# Substitutions in a minibinder against quinol monooxygenase YgiN

The target is quinol monooxygenase YgiN from Alphaproteobacteria: MPLTVIATLRARKGLEQSLFDALKALLPPTRAEAGCVIYDMHRSIEEPGTFKFFEIWESRTHWDAHMQTAHLTAFAARQAELAESWELFVGEKVEAP

The starting design is an 89-residue minibinder: GKEETAEDYAEEAQEIVRNIRKLSKEEQVEMVQLAYTLLTKMVENGASEEEAEKIGKDLYNELEDDQIKMKAVLGYGNFKAAVEELKKQ

Here is the predicted structure of the unmutated complex.
Amino acid sequence: MPLTVIATLRARKGLEQSLFDALKALLPPTRAEAGCVIYDMHRSIEEPGTFKFFEIWESRTHWDAHMQTAHLTAFAARQAELAESWELFVGEKVEAP
Amino acid sequence: GKEETAEDYAEEAQEIVRNIRKLSKEEQVEMVQLAYTLLTKMVENGASEEEAEKIGKDLYNELEDDQIKMKAVLGYGNFKAAVEELKKQ
Repeated sequence: MPLTVIATLRARKGLEQSLFDALKALLPPTRAEAGCVIYDMHRSIEEPGTFKFFEIWESRTHWDAHMQTAHLTAFAARQAELAESWELFVGEKVEAP
Repeated sequence: GKEETAEDYAEEAQEIVRNIRKLSKEEQVEMVQLAYTLLTKMVENGASEEEAEKIGKDLYNELEDDQIKMKAVLGYGNFKAAVEELKKQ
């Protein structure tokens, strides 16, 4: 079952560009991972230091592997200094005609 | 007192792994944080980074709640940063 993940990160005051750069650097290695269908980063228009990721993974197993990659865990080591929050929504797409 | 060894810390961390699913979500958050502290102490006391990492991966794989999985990722990141700091000493 494909997995939908929406992550929201909010930069600490004054670190909006630093968080942007760190998050943008995740795009190429994450998109190269097995099972990564979509990995898109968005910046909030009304809150420019807030970023959202829209992700689709082929399975929960693929997403679990992603969460343990070197590139993601290296960001996690910096998260507290760059961001005031990192939030997840994990779900399944609801199909409808 | 007896001084704790890397093997003592590893056993404590492995006990967390064995029991984590039985705990409430609030307790799991606390134990995940403790586990990564124990893994850091393992390496500080002579265990290999790879040995500690295996226990951390086993811990992650026991977790079912996605928010708690995120906290484990953060704990692992902090553990790696601490190990890198030890290498500079």

The site combines a helical stretch of the target, from R60 to Q79, with the strand residues W86, L88 and V90. The binder meets it with Y60 and N61 on helix 3 and with one face of helix 4, from D66 to Y76. All structures and binding effects described here are computed, and none has been measured. Each mutant is made from the running best and compared with it.

## Y to R at position 60

Binder Y60 hydrogen-bonds to target D64 and packs against D64, M67 and Q68. With arginine in its place, predicted binding is diminished. The arginine only grazes target Q68 and forms no salt bridge with D64, although binder K69 picks up target M67. A flexible, charged chain seems a poor replacement for a ring that supplies both a flat packing surface and a hydroxyl. Tyrosine stays.

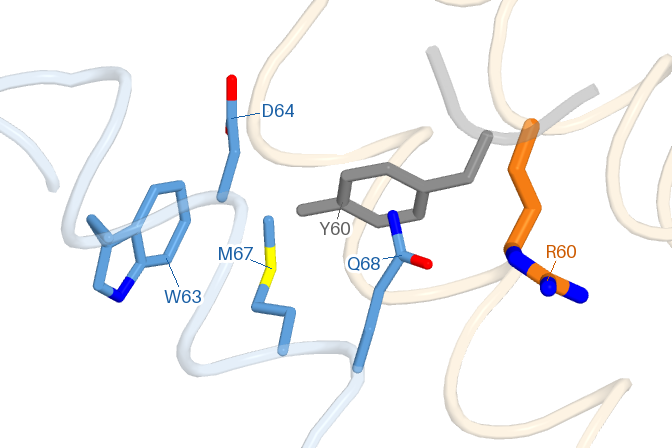
Y to R at binder position 60 near target W63, D64, M67 and Q68, with the old side chain gray, the new one orange and target residues blue. Only one of the repeated predictions is pictured each time, with dashes for its possible hydrogen bonds; a bond that most other predictions lack is treated as absent in the text.

## V to F at position 73

Binder V73, on helix 4, touches only target M67. The computed verdict on phenylalanine here is improved binding. The ring keeps M67 and reaches target L72 and A76, probably covering a hydrophobic patch that valine is too short to fill. Elsewhere, binder K57 comes to rest on target Q68, while binder D66 loses target W63. This mutant becomes the running best.

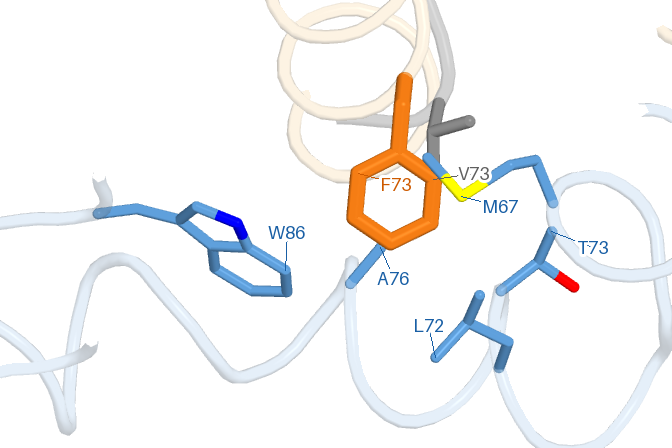
V to F at binder position 73, with target M67, L72, T73, A76 and W86.

## K to R at position 71

Binder K71 lies on helix 4 but has no lasting contact with the target. In the prediction, arginine appears to be neutral. It finds no partner either, so the exchange preserves the charge and adds nothing to the interface. The running best keeps lysine.

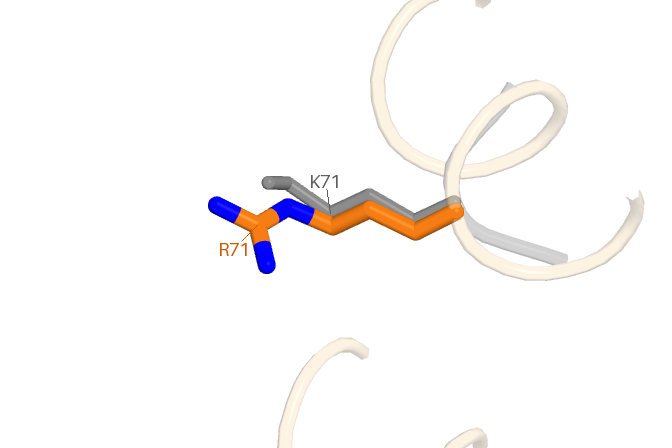
K to R at binder position 71, with no target residue near enough to draw.

## L to Q at position 74

Binder L74 packs against target Q79 and W86. With glutamine there, the modelled complex weakens. The new side chain merely brushes both residues. A polar amide is presumably less suited than leucine's branched hydrocarbon to lying against the tryptophan, and leucine is retained.

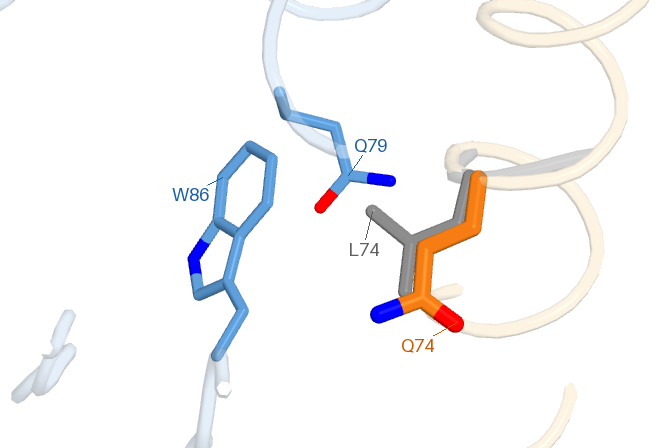
L to Q at binder position 74, with target Q79 and W86.

## V to I at position 32

Binder V32 sits on helix 2, off the interface. Predicted binding is essentially unaffected by isoleucine, which also makes no persistent target contact. Binder F73 does pick up target T73 in this model, but to no evident benefit. The substitution is not carried forward.

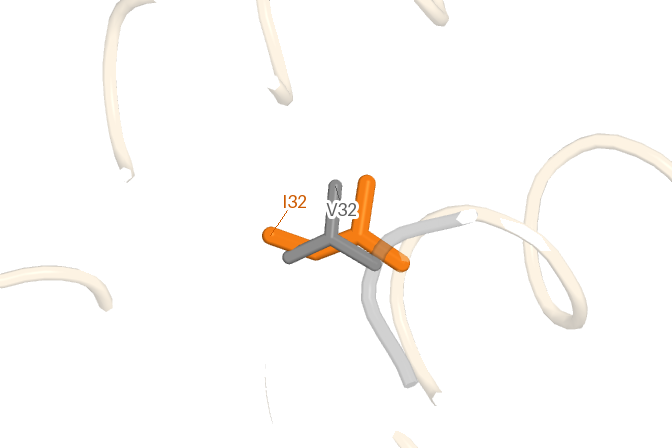
V to I at binder position 32, with no target residue within drawing range.

## M to A at position 70

In the running best, binder M70 lies against the target's strand residues W86 and L88. The verdict on alanine is sharply reduced predicted binding. It still touches W86 but cannot reach L88. Cutting the side chain back to a methyl group probably leaves a hollow in the hydrophobic middle of the interface, so methionine stays.

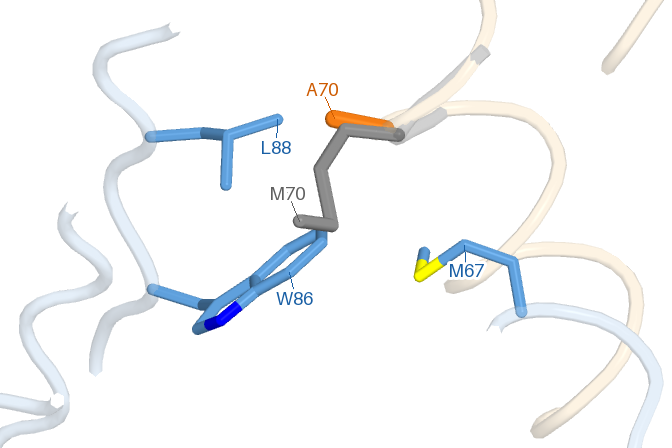
M to A at binder position 70, with target M67, W86 and L88.

## K to R at position 69

Binder K69 forms a salt bridge with target D64 while sitting close to the like charge of target R60. Arginine appears to compromise binding in the model. The salt bridge survives, the close approach to R60 disappears, and binder K80 gains target A77, but binder Y60 loses its hydrogen bond to D64. The bulkier guanidinium may disturb the way positions 60 and 69 share that carboxylate. Lysine is kept.

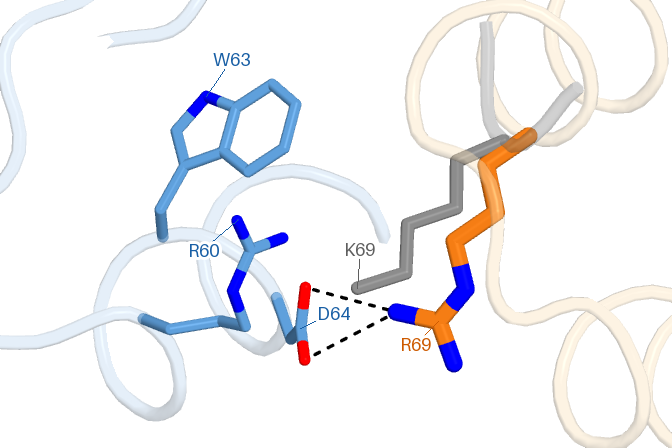
K to R at binder position 69, with target R60, W63 and D64.

## Q to F at position 67

Binder Q67 hydrogen-bonds to the backbone of target L88. Owing to the change to phenylalanine, the predicted complex weakens greatly. The ring cannot make that bond and settles against nothing on the target. An exposed strand backbone offers polar groups in fixed directions, which likely explains why an amide serves so much better. Glutamine remains.

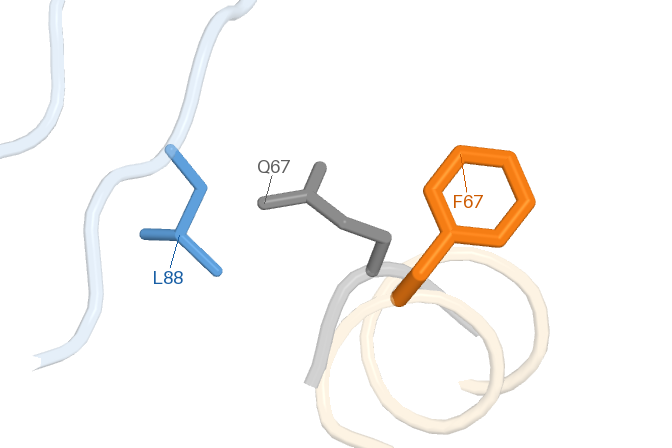
Q to F at binder position 67, with target L88.

## Y to N at position 60

Here asparagine is examined in place of binder Y60, which bonds to target D64 and lies across M67 and Q68. Predicted binding is severely diminished. Asparagine holds no stable contact, and the losses spread: binder K57 and N61 let go of target Q68, and binder K69 loses its salt bridge to D64. Binder F73 gains target T73, but the tyrosine appears to seat this whole end of the interface, and it stays.

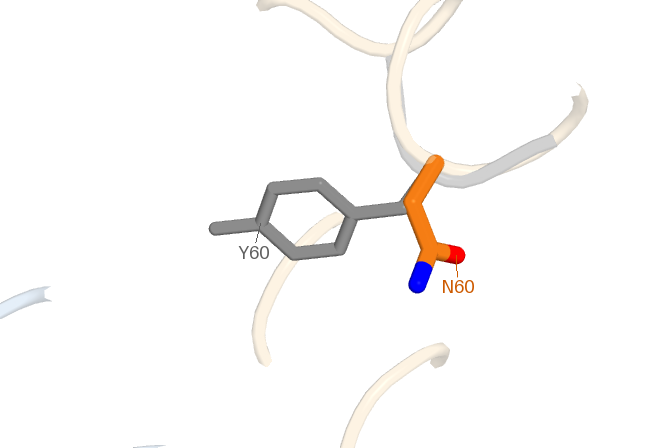
Y to N at binder position 60, with the old binder laid onto the new pose and no target residue close enough to draw.

## D to G at position 66

Binder D66 makes a salt bridge with target R60 and packs against target V90. The computed verdict on glycine is much weaker binding. Only glancing contacts with target R60, W63 and L88 remain. Binder K69 is no longer close to R60, but any relief of repulsion is evidently outweighed. Losing the ion pair is the likely cost, and glycine may also loosen the helix. Aspartate is retained.

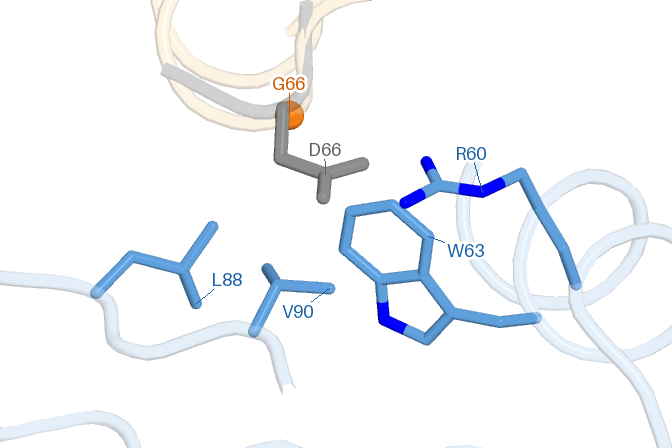
D to G at binder position 66, with target R60, W63, L88 and V90.

## A to L at position 81

Binder A81, farther along helix 4, only skims target A77. Leucine is predicted to compromise binding. It does pack against target A80 and E81, but binder L74 loses target Q79. Extra bulk at the rim may nudge the helix away from a more useful contact. The running best keeps alanine.

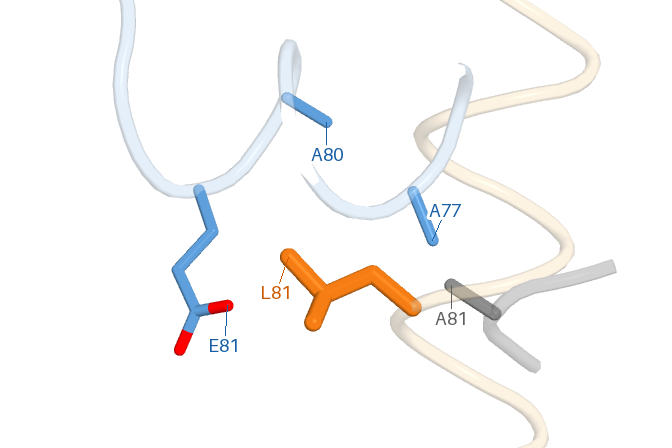
A to L at binder position 81, with target A77, A80 and E81.

## G to L at position 77

Binder G77 faces target A76 and A77, touching them lightly. With leucine here, the modelled complex weakens drastically. The binder can no longer be placed on the target with confidence, so new contacts cannot be read from the model. Glycine probably lets the two helices approach closely, leaving no room for a large side chain, and it is kept.

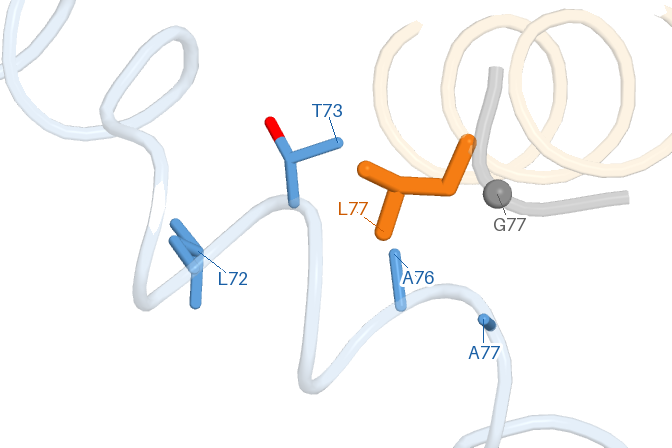
G to L at binder position 77, with target L72, T73, A76 and A77.

## M to Q at position 70

Here glutamine replaces binder M70, the residue packed against target W86 and L88. Predicted binding is diminished, though less than with alanine. Glutamine keeps the L88 contact and trades packing on W86 for a hydrogen bond to its backbone. Taken together, the two mutants suggest that length recovers part of methionine's contribution and that nonpolar character supplies the rest. Methionine stays.

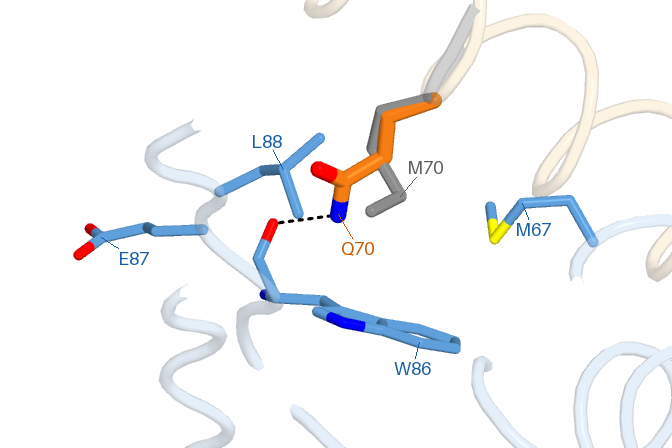
M to Q at binder position 70, with target M67, W86, E87 and L88.

## Y to M at position 76

Binder Y76 rests against target T73. The verdict on methionine is improved predicted binding. It has no consistent target contact in this model, while binder K80 now packs against T73. The contacts do not clearly explain the gain, though removing the ring may let the helix settle more comfortably. This mutant becomes the running best, carrying F73 and M76.

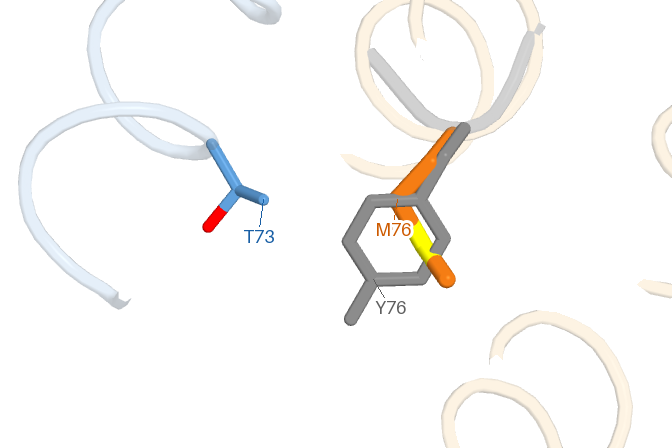
Y to M at binder position 76, with target T73.

## K to L at position 57

Binder K57, on helix 3, packs against target Q68. In the prediction, leucine appears to compromise binding. It touches Q68 too, but binder Y60 loses its own packing on that residue. The branched side chain may compete with the tyrosine where a flexible lysine can make way. Lysine is retained.

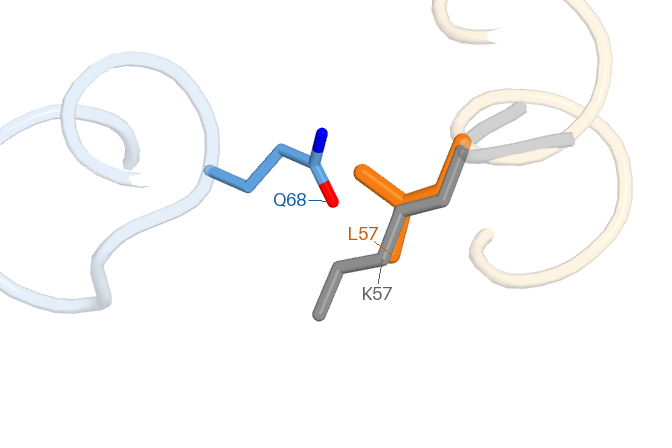
K to L at binder position 57, with target Q68.

## L to F at position 74

Phenylalanine now takes the place of binder L74, against target Q79 and W86. Owing to this substitution, the computed complex weakens. The ring keeps both contacts and adds target A76, yet on helix 3, binder N61 loses its hydrogen bond to target Q68. The larger residue may tilt the binder. Since glutamine also fares worse, this position seems to need leucine's size as well as its hydrophobicity, and leucine stays.

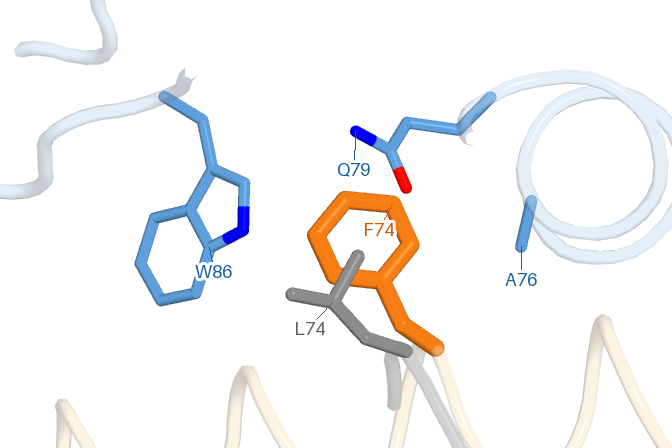
L to F at binder position 74, with target A76, Q79 and W86.

## Y to R at position 60, with F73 and M76 present

Here arginine is examined again at binder position 60, where tyrosine still engages target D64, M67 and Q68. Predicted binding is greatly diminished, more so than in the starting design. Arginine again only grazes Q68. As with asparagine, binder K57 and N61 lose Q68 and binder K69 loses its salt bridge to D64, which supports the idea that the tyrosine holds its neighbours in position. It is kept.

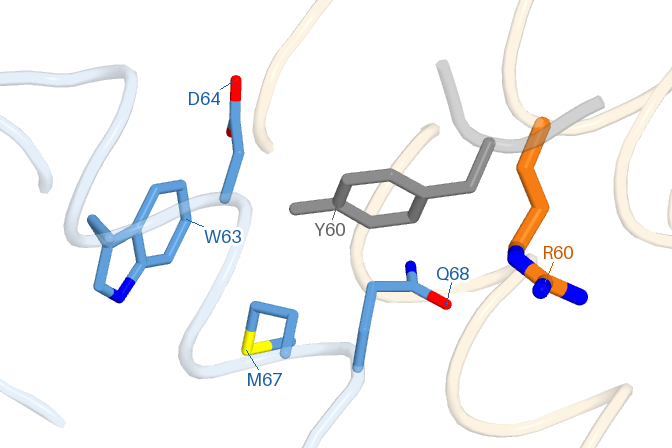
Y to R at binder position 60, with target W63, D64, M67 and Q68.

## F to M at position 73

By this stage, binder F73 touches target M67, L72, T73, A76 and W86. The computed verdict on methionine is improved binding. It keeps M67, L72 and W86, and its neighbours readjust: binder D66 regains target W63, L74 reaches target A76, and K80 exchanges packing on target T73 for a hydrogen bond. Binder K57 and A81 lose their packing on target Q68 and A77, respectively. Methionine plausibly offers the reach that valine lacks while fitting the patch more flexibly than a ring. The substitution is carried forward.

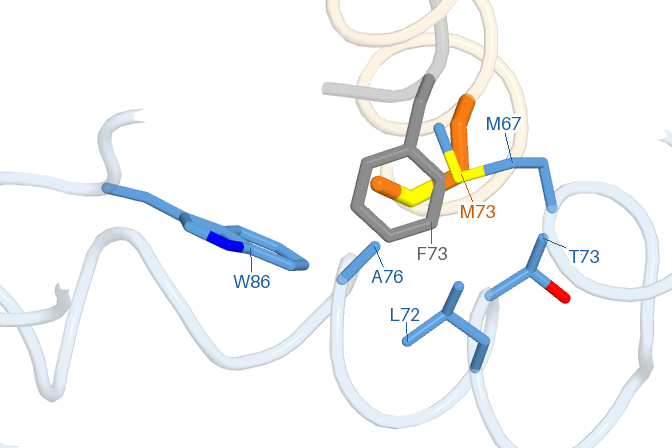
F to M at binder position 73, with target M67, L72, T73, A76 and W86.

## The resulting design

The best design overall has this sequence: GKEETAEDYAEEAQEIVRNIRKLSKEEQVEMVQLAYTLLTKMVENGASEEEAEKIGKDLYNELEDDQIKMKAMLGMGNFKAAVEELKKQ

It differs from the start by V to M at position 73 and Y to M at position 76, and its predicted binding is far better. The interface is modelled with confidence, and in it binder M76 does pack against target T73.

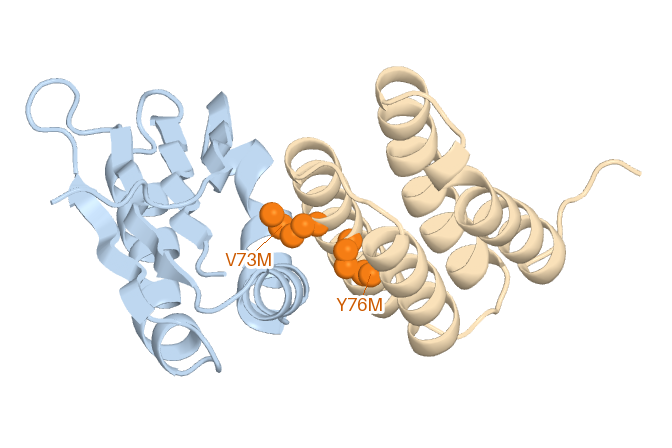
The whole final complex, with the target pale blue, the binder pale orange and the side chains that differ from the start as orange spheres.

## What this target wants from a binder

The predictions favor a well-fitted hydrophobic centre on helix 4. That means a long nonpolar side chain at binder position 70 against target W86 and L88, another at 73 against target M67, L72 and W86, and a leucine at 74 against target Q79 and W86. Methionine does best of the residues tried at both 70 and 73. It is also preferred to tyrosine at 76, for less obvious reasons.

Around that centre, the models favor specific polar partners. Binder Y60 and K69 share target D64, binder D66 pairs with target R60, and binder Q67 bonds to the backbone of target L88. The tyrosine's ring also appears to support the surrounding contacts. Binder N61 and K80 add hydrogen bonds to target Q68 and T73, though neither position was varied.

The predictions argue against shortening binder residues 60, 66 or 70, placing polar groups at 70 or 74, and giving up the hydrogen-bonding side chain at 67. Even arginine for lysine at 69, or leucine for lysine at 57, is disfavored, whereas conservative changes off the interface at 32 and 71 make little difference. Added bulk is best avoided at 74, at 81 and above all at 77, where the target appears to need a very small residue.